A nanobody on a bacterial S1 domain, worked round by round

The target is an S1 motif domain-containing protein from Streptomyces, and the sequence used here may be only one domain of it. S1 domains are best known as RNA-binding modules. The binder is a nanobody, a single antibody domain of 114 residues that meets its target mainly through three loops, CDR1, CDR2 and CDR3.

Target sequence: MNEGHWERLKSRYPVGARVTGRVKVAFQHGVFLEVDGDPEARVFVDLLSYNPGGTSAGGGLPGVGELVTGVVADRVDRDRQLRVRVGPPWRSSE
Starting nanobody: QVQLQESGGGLVQAGGSLRLSCAASGSITSNDSMGWYRQAPGKQREFVAISYKETLYYAGSVKGRFTISRDNAKNTVYLQMNSLEPEDTAVYYCNVGKNYRMYWGQGTQVTVSA

Co-folded model of the target and the binder:
């Protein structure tokens, strides 16, 4: 993904924007989502950002093929990557 | 449907190196993921490395020692394993993600002796 494409992606998805995508890649540290209309977009949900139940109990990541809805938490220029959070942030045992 | 064939496993002394290969049936593009997992006796299968588009990820325990690479023209992914330790002993599985499905090989045994 080139710089112009990245700038347009950031404009389309400000922090707080809702994102829905289908899990294309899943591994120990997170999942990549494919979002409609932009197959080159790098949309990542890391393990600690995936808390759909709000329990902080650490359920498993979604599987390949699942639809995921979350919000843009960060737009990381170095990686040209949208970071998406599902549910509330994880908290330490308190 | 994708079929996977691993090769390159074997017995090696600690500190040694091995190179694993996995050939996939059918066409593999940069939009498909290719990776490696491993399972040691009595443990759950764990992530080792993945290649997806321009991005490579490694498990912390192998970063700096293992290198994943791929040759899309040959539909093949490689795992170069250096500075092997006995804790790396496991069955290594090739994995391909294509069309929202995951495909697995039968595995190749890697045994690292002290």
């Amino acid at each position: 993904m080139n710089e112009g494409h990245w700038e347009r992606l950031k404009s389309r998805y400000p922090v707080g924007a809702r994102v829905t995508g289908r899990v294309k890649v899943a591994f120990q540290h997170g999942v990549f989502l494919e979002v409609d209309g932009d197959p080159e977009a790098r949309v990542f949900v890391d393990l600690l950002s995936y808390n759909p139940g709000g329990t902080s109990a650490g359920g498993g990541l979604p599987g390949v093929g699942e639809l995921v809805t979350g919000v843009v938490a960060d737009r990381v220029d170095r990686d040209r990557q949208l970071r998406v959070r599902v549910g509330p942030p994880w908290r330490s045992s308190e | 449907q994708v079929q996977l064939q691993e090769s390159g496993g074997g017995l090696v002394q600690a500190g040694g190196s091995l190179r694993l290969s996995c050939a996939a049936s059918g066409s593999i593009t940069s939009n498909d993921s290719m990776g490696w997992y491993r399972q040691a006796p009595g443990k759950q299968r764990e992530f080792v490395a993945i290649s997806y588009k321009e991005t490579l990820y490694y498990a912390g325990s192998v970063k700096g020692r293992f290198t994943i690479s791929r040759d899309n023209a040959k539909n093949t992914v490689y795992l170069q394993m250096n500075s092997l330790e006995p804790e790396d002993t496991a069955v290594y599985y090739c994995n391909v993600g294509k069309n929202y499905r995951m495909y697995w090989g039968q595995g190749t045994q890697v045994t690292v002796s002290a």

Residues are numbered sequentially along each chain as shown, not by an antibody numbering scheme.

The site on the target is mostly strand surface, with loops at its edges. It mixes greasy residues (Val23, Val25, Phe27, Phe32) with charged ones (Arg22, Lys24, Glu34, Arg42). In the starting model, the binder's CDR1 places Ser33 on Val25. Its CDR2 covers the two phenylalanines with Tyr57, while Ile50 touches Phe27 and Tyr52 reaches Lys24, Val25 and Phe32. Its CDR3 sets Tyr100 among Arg22, Val23, Lys24, Glu34 and Gly65, with Met102 on Val64. Phe47, from the framework, rests on Phe27, Gln28 and His29.

Everything said here about structure and binding comes from computation; nothing has been measured. Each round makes one edit to the parent, the best design so far, and asks how the prediction changes.

Round 1. The edit is T55L, in CDR2. In the parent, Thr55 hydrogen-bonds to the target's Arg42. What happens when this small polar residue becomes a larger, greasy one?

Result: The edit is predicted to improve binding by a large margin, and T55L joins the parent. Leu55 gives up the hydrogen bond and lies against the target's Phe32, while the binder's Tyr52 no longer packs on Lys24. A likely contribution is the new contact between two nonpolar side chains.

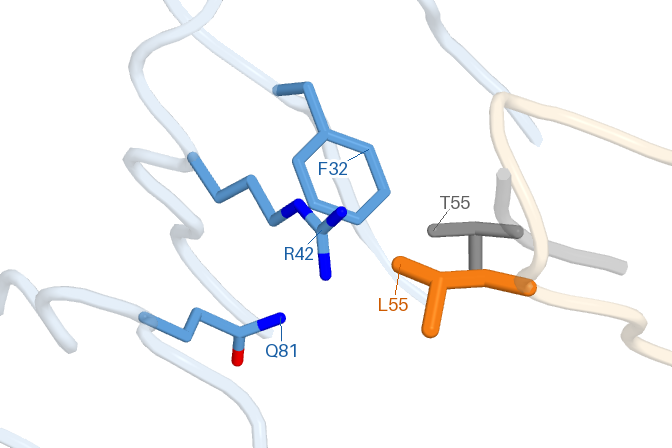
Close-up of T55L with the target's Phe32, Arg42 and Gln81; the old side chain is gray, the new one orange and the target's residues blue. These views use one predicted model apiece and draw its polar contacts as dashes; only those that persist from model to model count as bonds in the text.

Round 2. The edit is Y52N, also in CDR2. Tyr52 packs on the target's Val25 and Phe32. Can a short, polar asparagine take its place?

Result: Binding is predicted to be far worse, so the parent stays as it was. The model finds no placement of the variant that it trusts, so there are no new contacts to read. Asparagine has no aromatic ring to lay on Val25 and Phe32, which probably matters here.

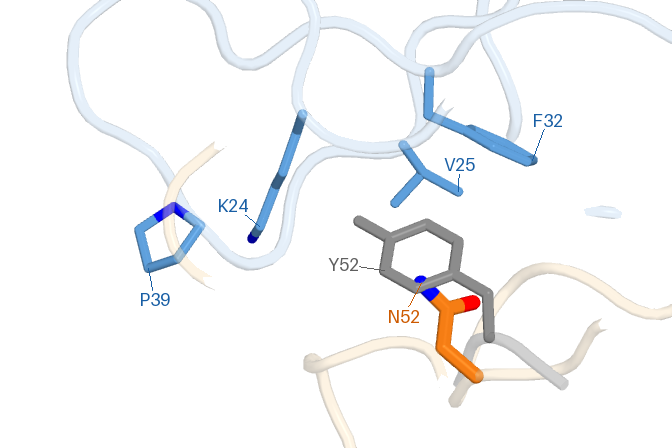
Close-up of Y52N, the variant laid onto the earlier design's pose, with the target's Lys24, Val25, Phe32 and Pro39.

Round 3. The edit is Y100N, in CDR3. Tyr100 packs on Arg22, Val23, Lys24, Glu34 and Gly65 of the target and hydrogen-bonds to Glu34. How much of that role can asparagine fill?

Result: The edit is predicted to impair binding severely, and the parent is unchanged. Again no reliable pose emerges. Asparagine is polar but much smaller than tyrosine and has no ring, so it probably cannot cover the same group of residues.

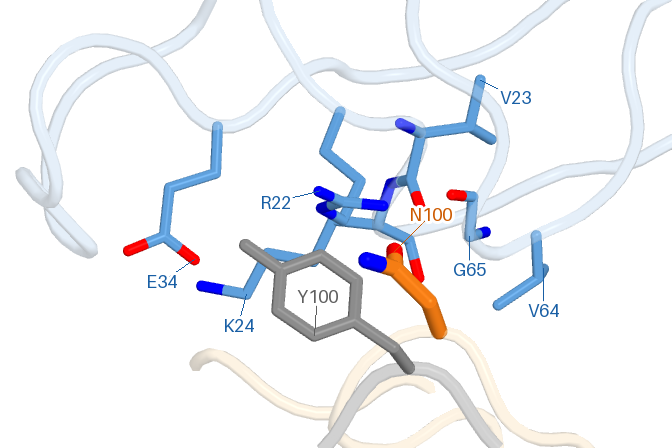
Close-up of Y100N, the variant laid onto the earlier design's pose, with the target's Arg22, Val23, Lys24, Glu34, Val64 and Gly65.

Round 4. The edit is K53F, in CDR2. Lys53 hydrogen-bonds to the backbone of the target's Pro39 and packs on Arg42, but it also sits close to Lys24, which carries the same charge. What does an uncharged aromatic ring do there?

Result: A plain improvement in binding is predicted, and K53F is carried forward. Phe53 keeps the packing on Arg42 without the bond to Pro39, and the binder's Asn31 gains a hydrogen bond to Lys24. Removing a positive charge from a positively charged neighborhood is a reasonable explanation.

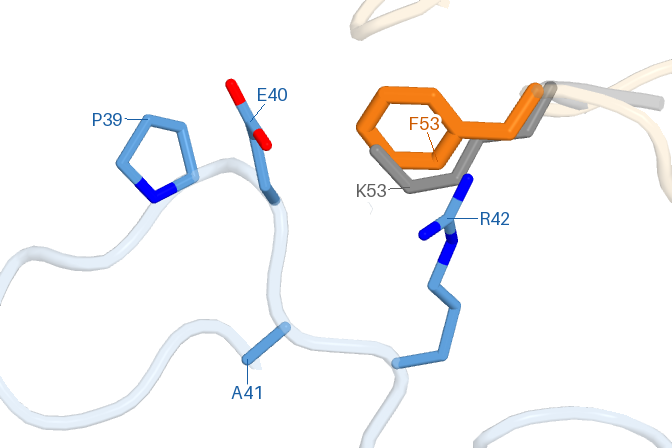
Close-up of K53F with the target's Pro39, Glu40, Ala41 and Arg42.

Round 5. The edit is S33G, in CDR1. Ser33 packs on the target's Val25. Does it matter if this already small side chain is removed altogether?

Result: It is predicted to matter a great deal: binding becomes far worse, and the parent stands. The model no longer settles on a dependable pose. Glycine has no side chain to touch Val25 and makes the backbone more flexible, and either could contribute.

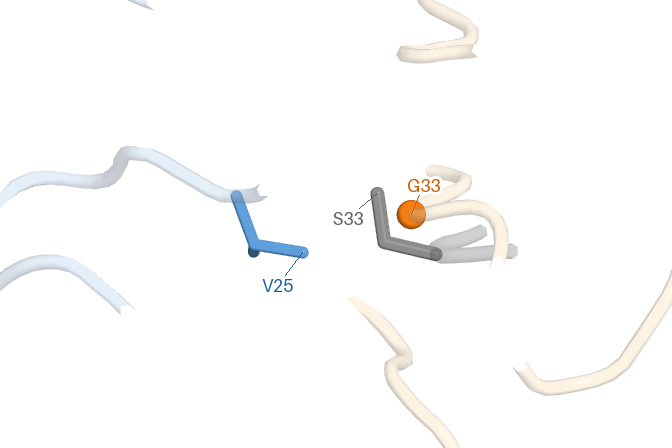
Close-up of S33G with the target's Val25.

Round 6. The edit is E54S, in CDR2. Glu54 forms a salt bridge with the target's Arg42. What if a short, neutral serine stands there instead?

Result: The edit is predicted to impair binding, plainly though not drastically, and it is not kept. Ser54 makes only marginal contact with Arg42, and the hydrogen bond from the backbone of the binder's Tyr58 to His29 disappears as well. Loss of the opposite-charge pairing is the likely main cost.

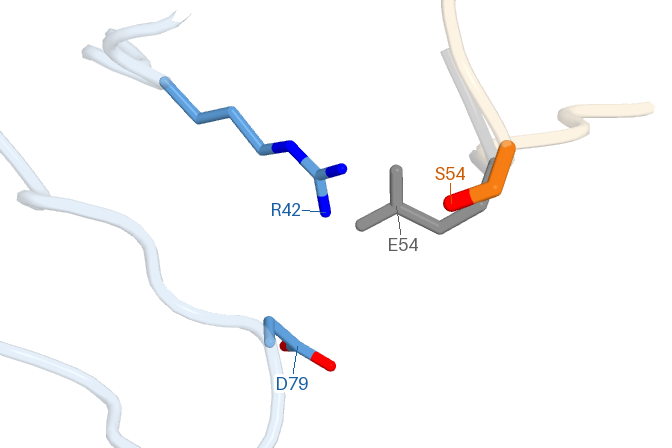
Close-up of E54S with the target's Arg42 and Asp79.

Round 7. The edit is Y52H, returning to CDR2. In the current parent, Tyr52 packs on Lys24, Val25 and Phe32 and hydrogen-bonds to Lys24. Histidine is also a ring, but a smaller and more polar one. Is that enough?

Result: Binding is predicted to fall far below the parent, which remains in place. No trustworthy pose is found. Since asparagine fared just as badly here, the larger, less polar ring of tyrosine seems to be what the position needs.

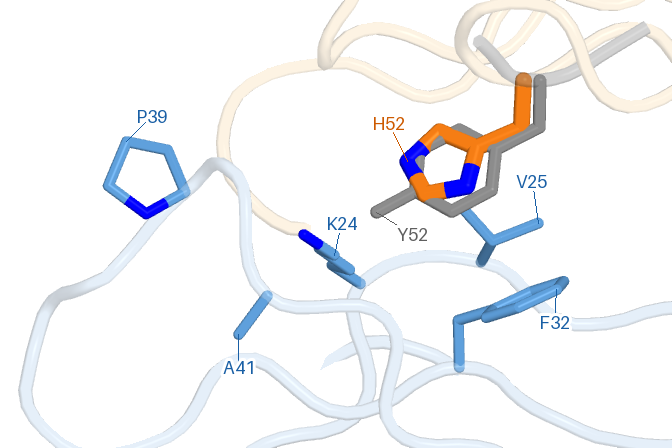
Close-up of Y52H with the target's Lys24, Val25, Phe32, Pro39 and Ala41.

Round 8. The edit is Y100M, in CDR3. Tyr100 packs on Arg22, Val23, Lys24 and Glu34 and hydrogen-bonds to Glu34. Methionine is long and greasy, but has neither ring nor hydroxyl. Can it substitute?

Result: A large loss of binding is predicted, and the parent is retained. The model offers no confident placement. Methionine keeps some bulk but cannot replace tyrosine's hydroxyl or its aromatic ring, so bulk alone appears insufficient.

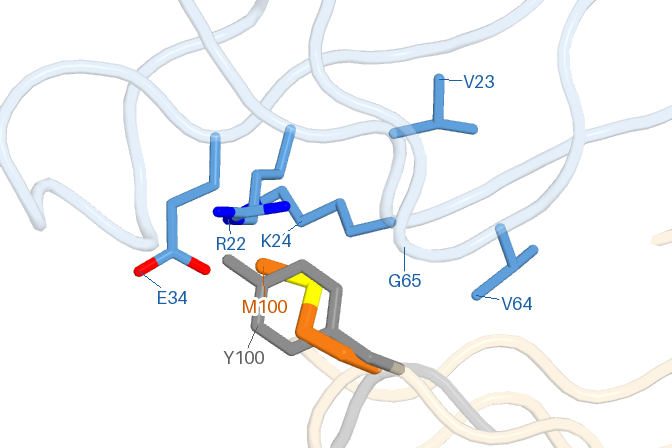
Close-up of Y100M with the target's Arg22, Val23, Lys24, Glu34, Val64 and Gly65.

Round 9. The edit is S33R, in CDR1. Ser33 lies against Val25. How does the site take a long, positively charged side chain at this point?

Result: The edit is predicted to impair binding strongly, and the parent does not change. No reliable pose results. Arginine is far larger than serine and brings a charge toward a nonpolar valine, a poor match on both counts.

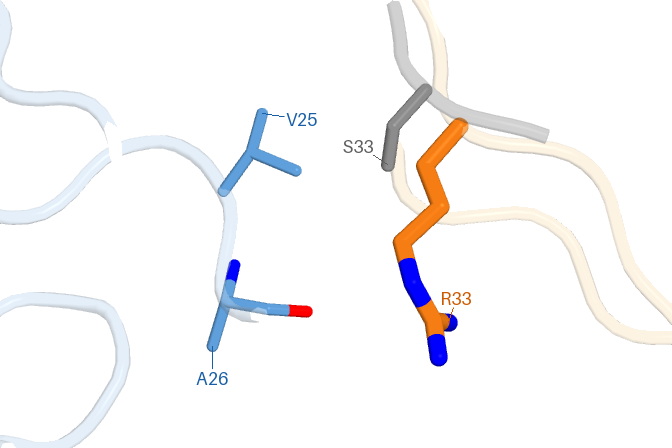
Close-up of S33R with the target's Val25 and Ala26.

Round 10. The edit is M102F, in CDR3. Met102 packs on the target's Val64. What comes of exchanging a flexible greasy side chain for a rigid aromatic one?

Result: Binding is predicted to be far worse, and the edit is dropped. Yet Phe102 still packs on Val64 and adds Ala26. The contacts therefore do not explain the result; they only warn that touching more residues is no guarantee of a better interface.

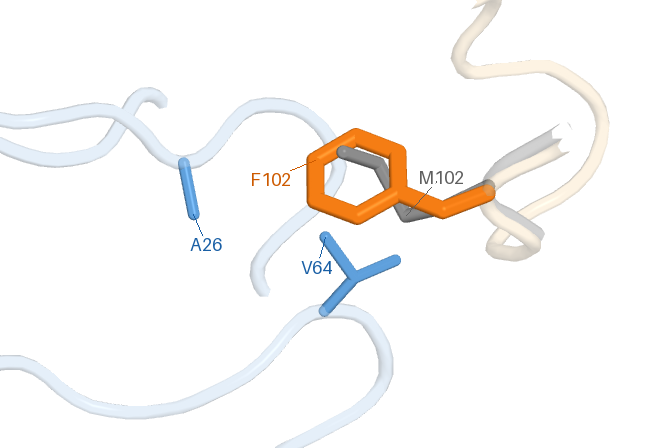
Close-up of M102F with the target's Ala26 and Val64.

Round 11. The edit is S33I, in CDR1. Ser33 still packs on Val25, itself a greasy residue. Would a greasy partner suit it better?

Result: No; the prediction is a large loss of binding, and the parent holds. The model has no pose it trusts. Isoleucine matches valine in polarity but is bulkier than serine, so limited room is a plausible reason.

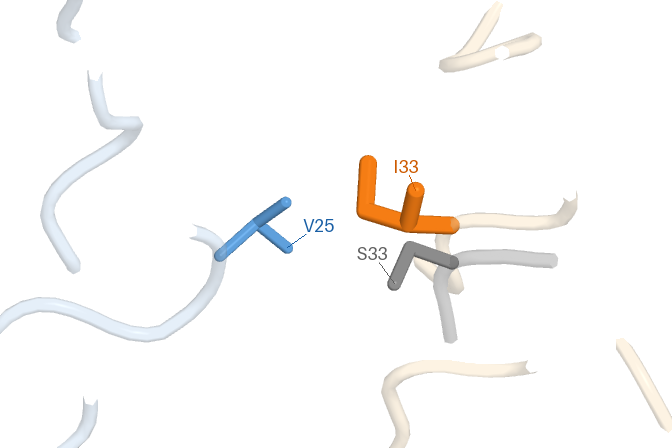
Close-up of S33I with the target's Val25.

Round 12. The edit is N31P, in CDR1. Asn31 hydrogen-bonds to the target's Lys24. What does proline, rigid and without a polar side chain, do in its place?

Result: The edit is predicted to impair binding greatly, and the parent is kept. No dependable pose appears. Proline's side chain cannot make the hydrogen bond to Lys24, and its ring restricts the loop's backbone; the model does not separate the two effects.

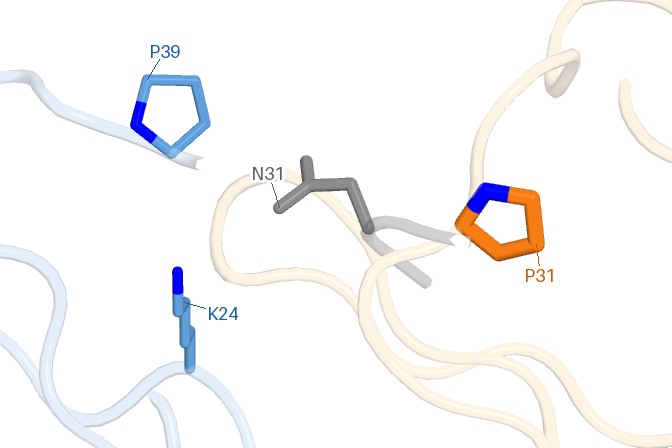
Close-up of N31P with the target's Lys24 and Pro39.

Round 13. The edit is Y57W, in CDR2. Tyr57 packs on Phe27 and Phe32 of the target. Tryptophan is aromatic too, and larger. Does the extra surface help?

Result: It is not predicted to: binding comes out far worse, and the parent continues. The model does not commit to a pose. Because aromatic character is preserved, tryptophan's greater size or the loss of tyrosine's hydroxyl is the likelier problem.

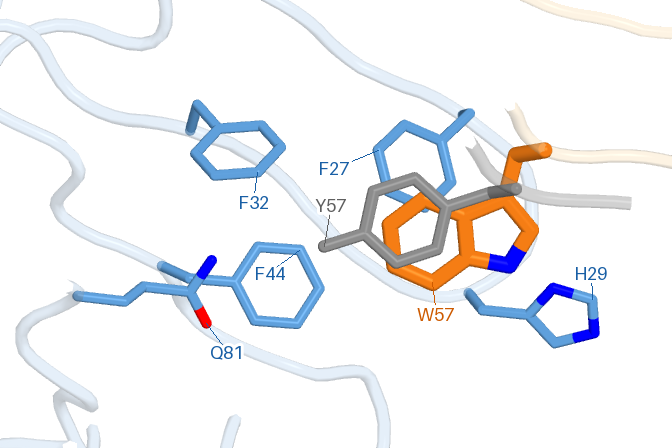
Close-up of Y57W with the target's Phe27, His29, Phe32, Phe44 and Gln81.

Round 14. The edit is Y100K, in CDR3. Tyr100 has the target's Glu34 beside it, but also Arg22 and Lys24. Which neighbors decide the fate of a lysine?

Result: Binding is predicted to be much weaker, and the parent is untouched. With no confident pose, the question cannot be settled from contacts. Lysine could in principle attract Glu34, but it lacks the ring and adds positive charge near Arg22 and Lys24.

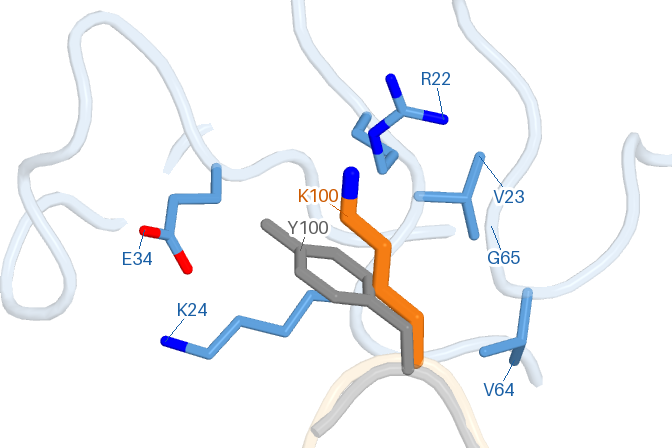
Close-up of Y100K, the variant laid onto the earlier design's pose, with the target's Arg22, Val23, Lys24, Glu34, Val64 and Gly65.

Round 15. The edit is E54W, in CDR2. Glu54 holds its salt bridge with Arg42. Can a broad aromatic surface make up for the charge?

Result: The edit is predicted to impair binding by a wide margin, and the parent remains. Trp54 packs on Arg42, Asp79 and Arg80, and the binder's Asn31 now packs on Pro39. Even so, the added contact does not compensate, perhaps because the negative charge facing Arg42 is gone.

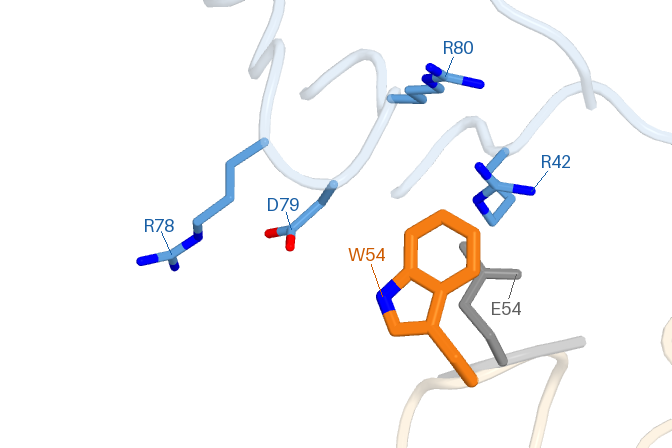
Close-up of E54W with the target's Arg42, Arg78, Asp79 and Arg80.

Round 16. The edit is L55S, in CDR2, at the position changed in round 1. Leu55 packs on the target's Phe32. What happens when a small polar residue returns?

Result: Binding is predicted to improve, clearly though not dramatically, and L55S enters the parent. Ser55 leaves Phe32 and hydrogen-bonds to Gln81, while the binder's Tyr100 adds packing on Val64. The new polar pairing may help, though it does not show why leucine also beat threonine.

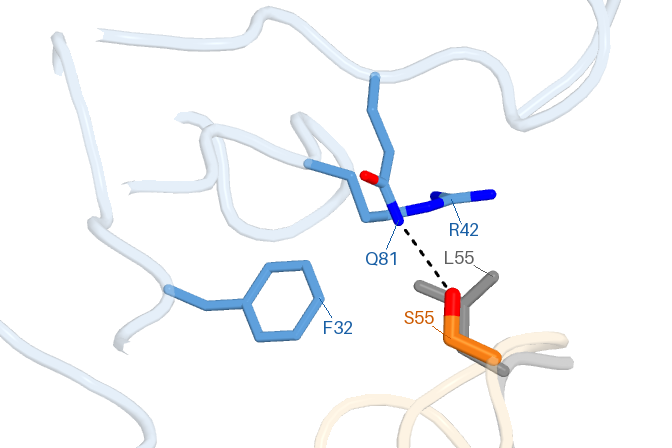
Close-up of L55S with the target's Phe32, Arg42 and Gln81.

The best design is therefore the parent after round 16. It differs from the start at two positions, with Phe53 for lysine and Ser55 for threonine. It is predicted to bind far better than the start, with moderate confidence in the modelled interface.

Final nanobody: QVQLQESGGGLVQAGGSLRLSCAASGSITSNDSMGWYRQAPGKQREFVAISYFESLYYAGSVKGRFTISRDNAKNTVYLQMNSLEPEDTAVYYCNVGKNYRMYWGQGTQVTVSA

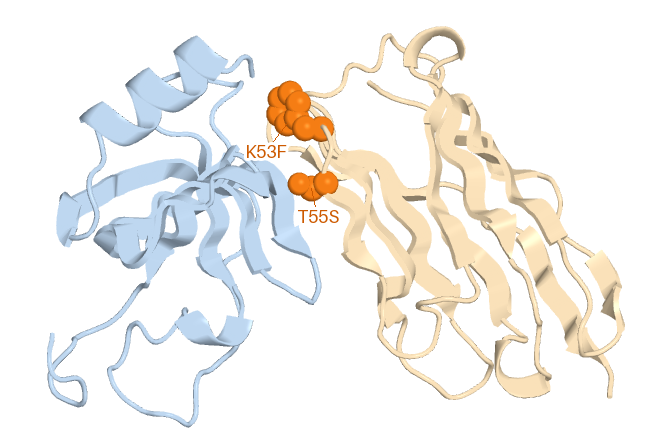
The whole final complex, with the target pale blue, the binder pale orange and the side chains that differ from the start shown as orange spheres.

What does this target want from a binder? The predictions favor tyrosines at the center. Tyr100 sits among Arg22, Val23, Lys24 and Glu34, and asparagine, methionine and lysine all fail there. Tyr52 covers Lys24, Val25 and Phe32, where neither asparagine nor histidine serves. Tyr57 lies on Phe27 and Phe32, and tryptophan is no substitute.

Around them, the predictions favor close fit and matched charge. Position 33, against Val25, wants a small side chain but not none: glycine, isoleucine and arginine all do badly. Position 54 wants a negative charge facing Arg42. Position 53, near Lys24 and Arg42, does better with an aromatic ring than with a positive charge. Asn31 is best not replaced by proline, nor Met102 by phenylalanine, though the reason in the second case is unclear.

Position 55 calls for caution. Leucine outranks threonine and serine outranks leucine, but the two comparisons were made with different residues at position 53, and serine never met threonine directly. The predictions favor serine in the final setting, not a general rule about polarity. Phe47, Ile50 and Tyr58 also touch the target but were never varied, so their importance remains untested.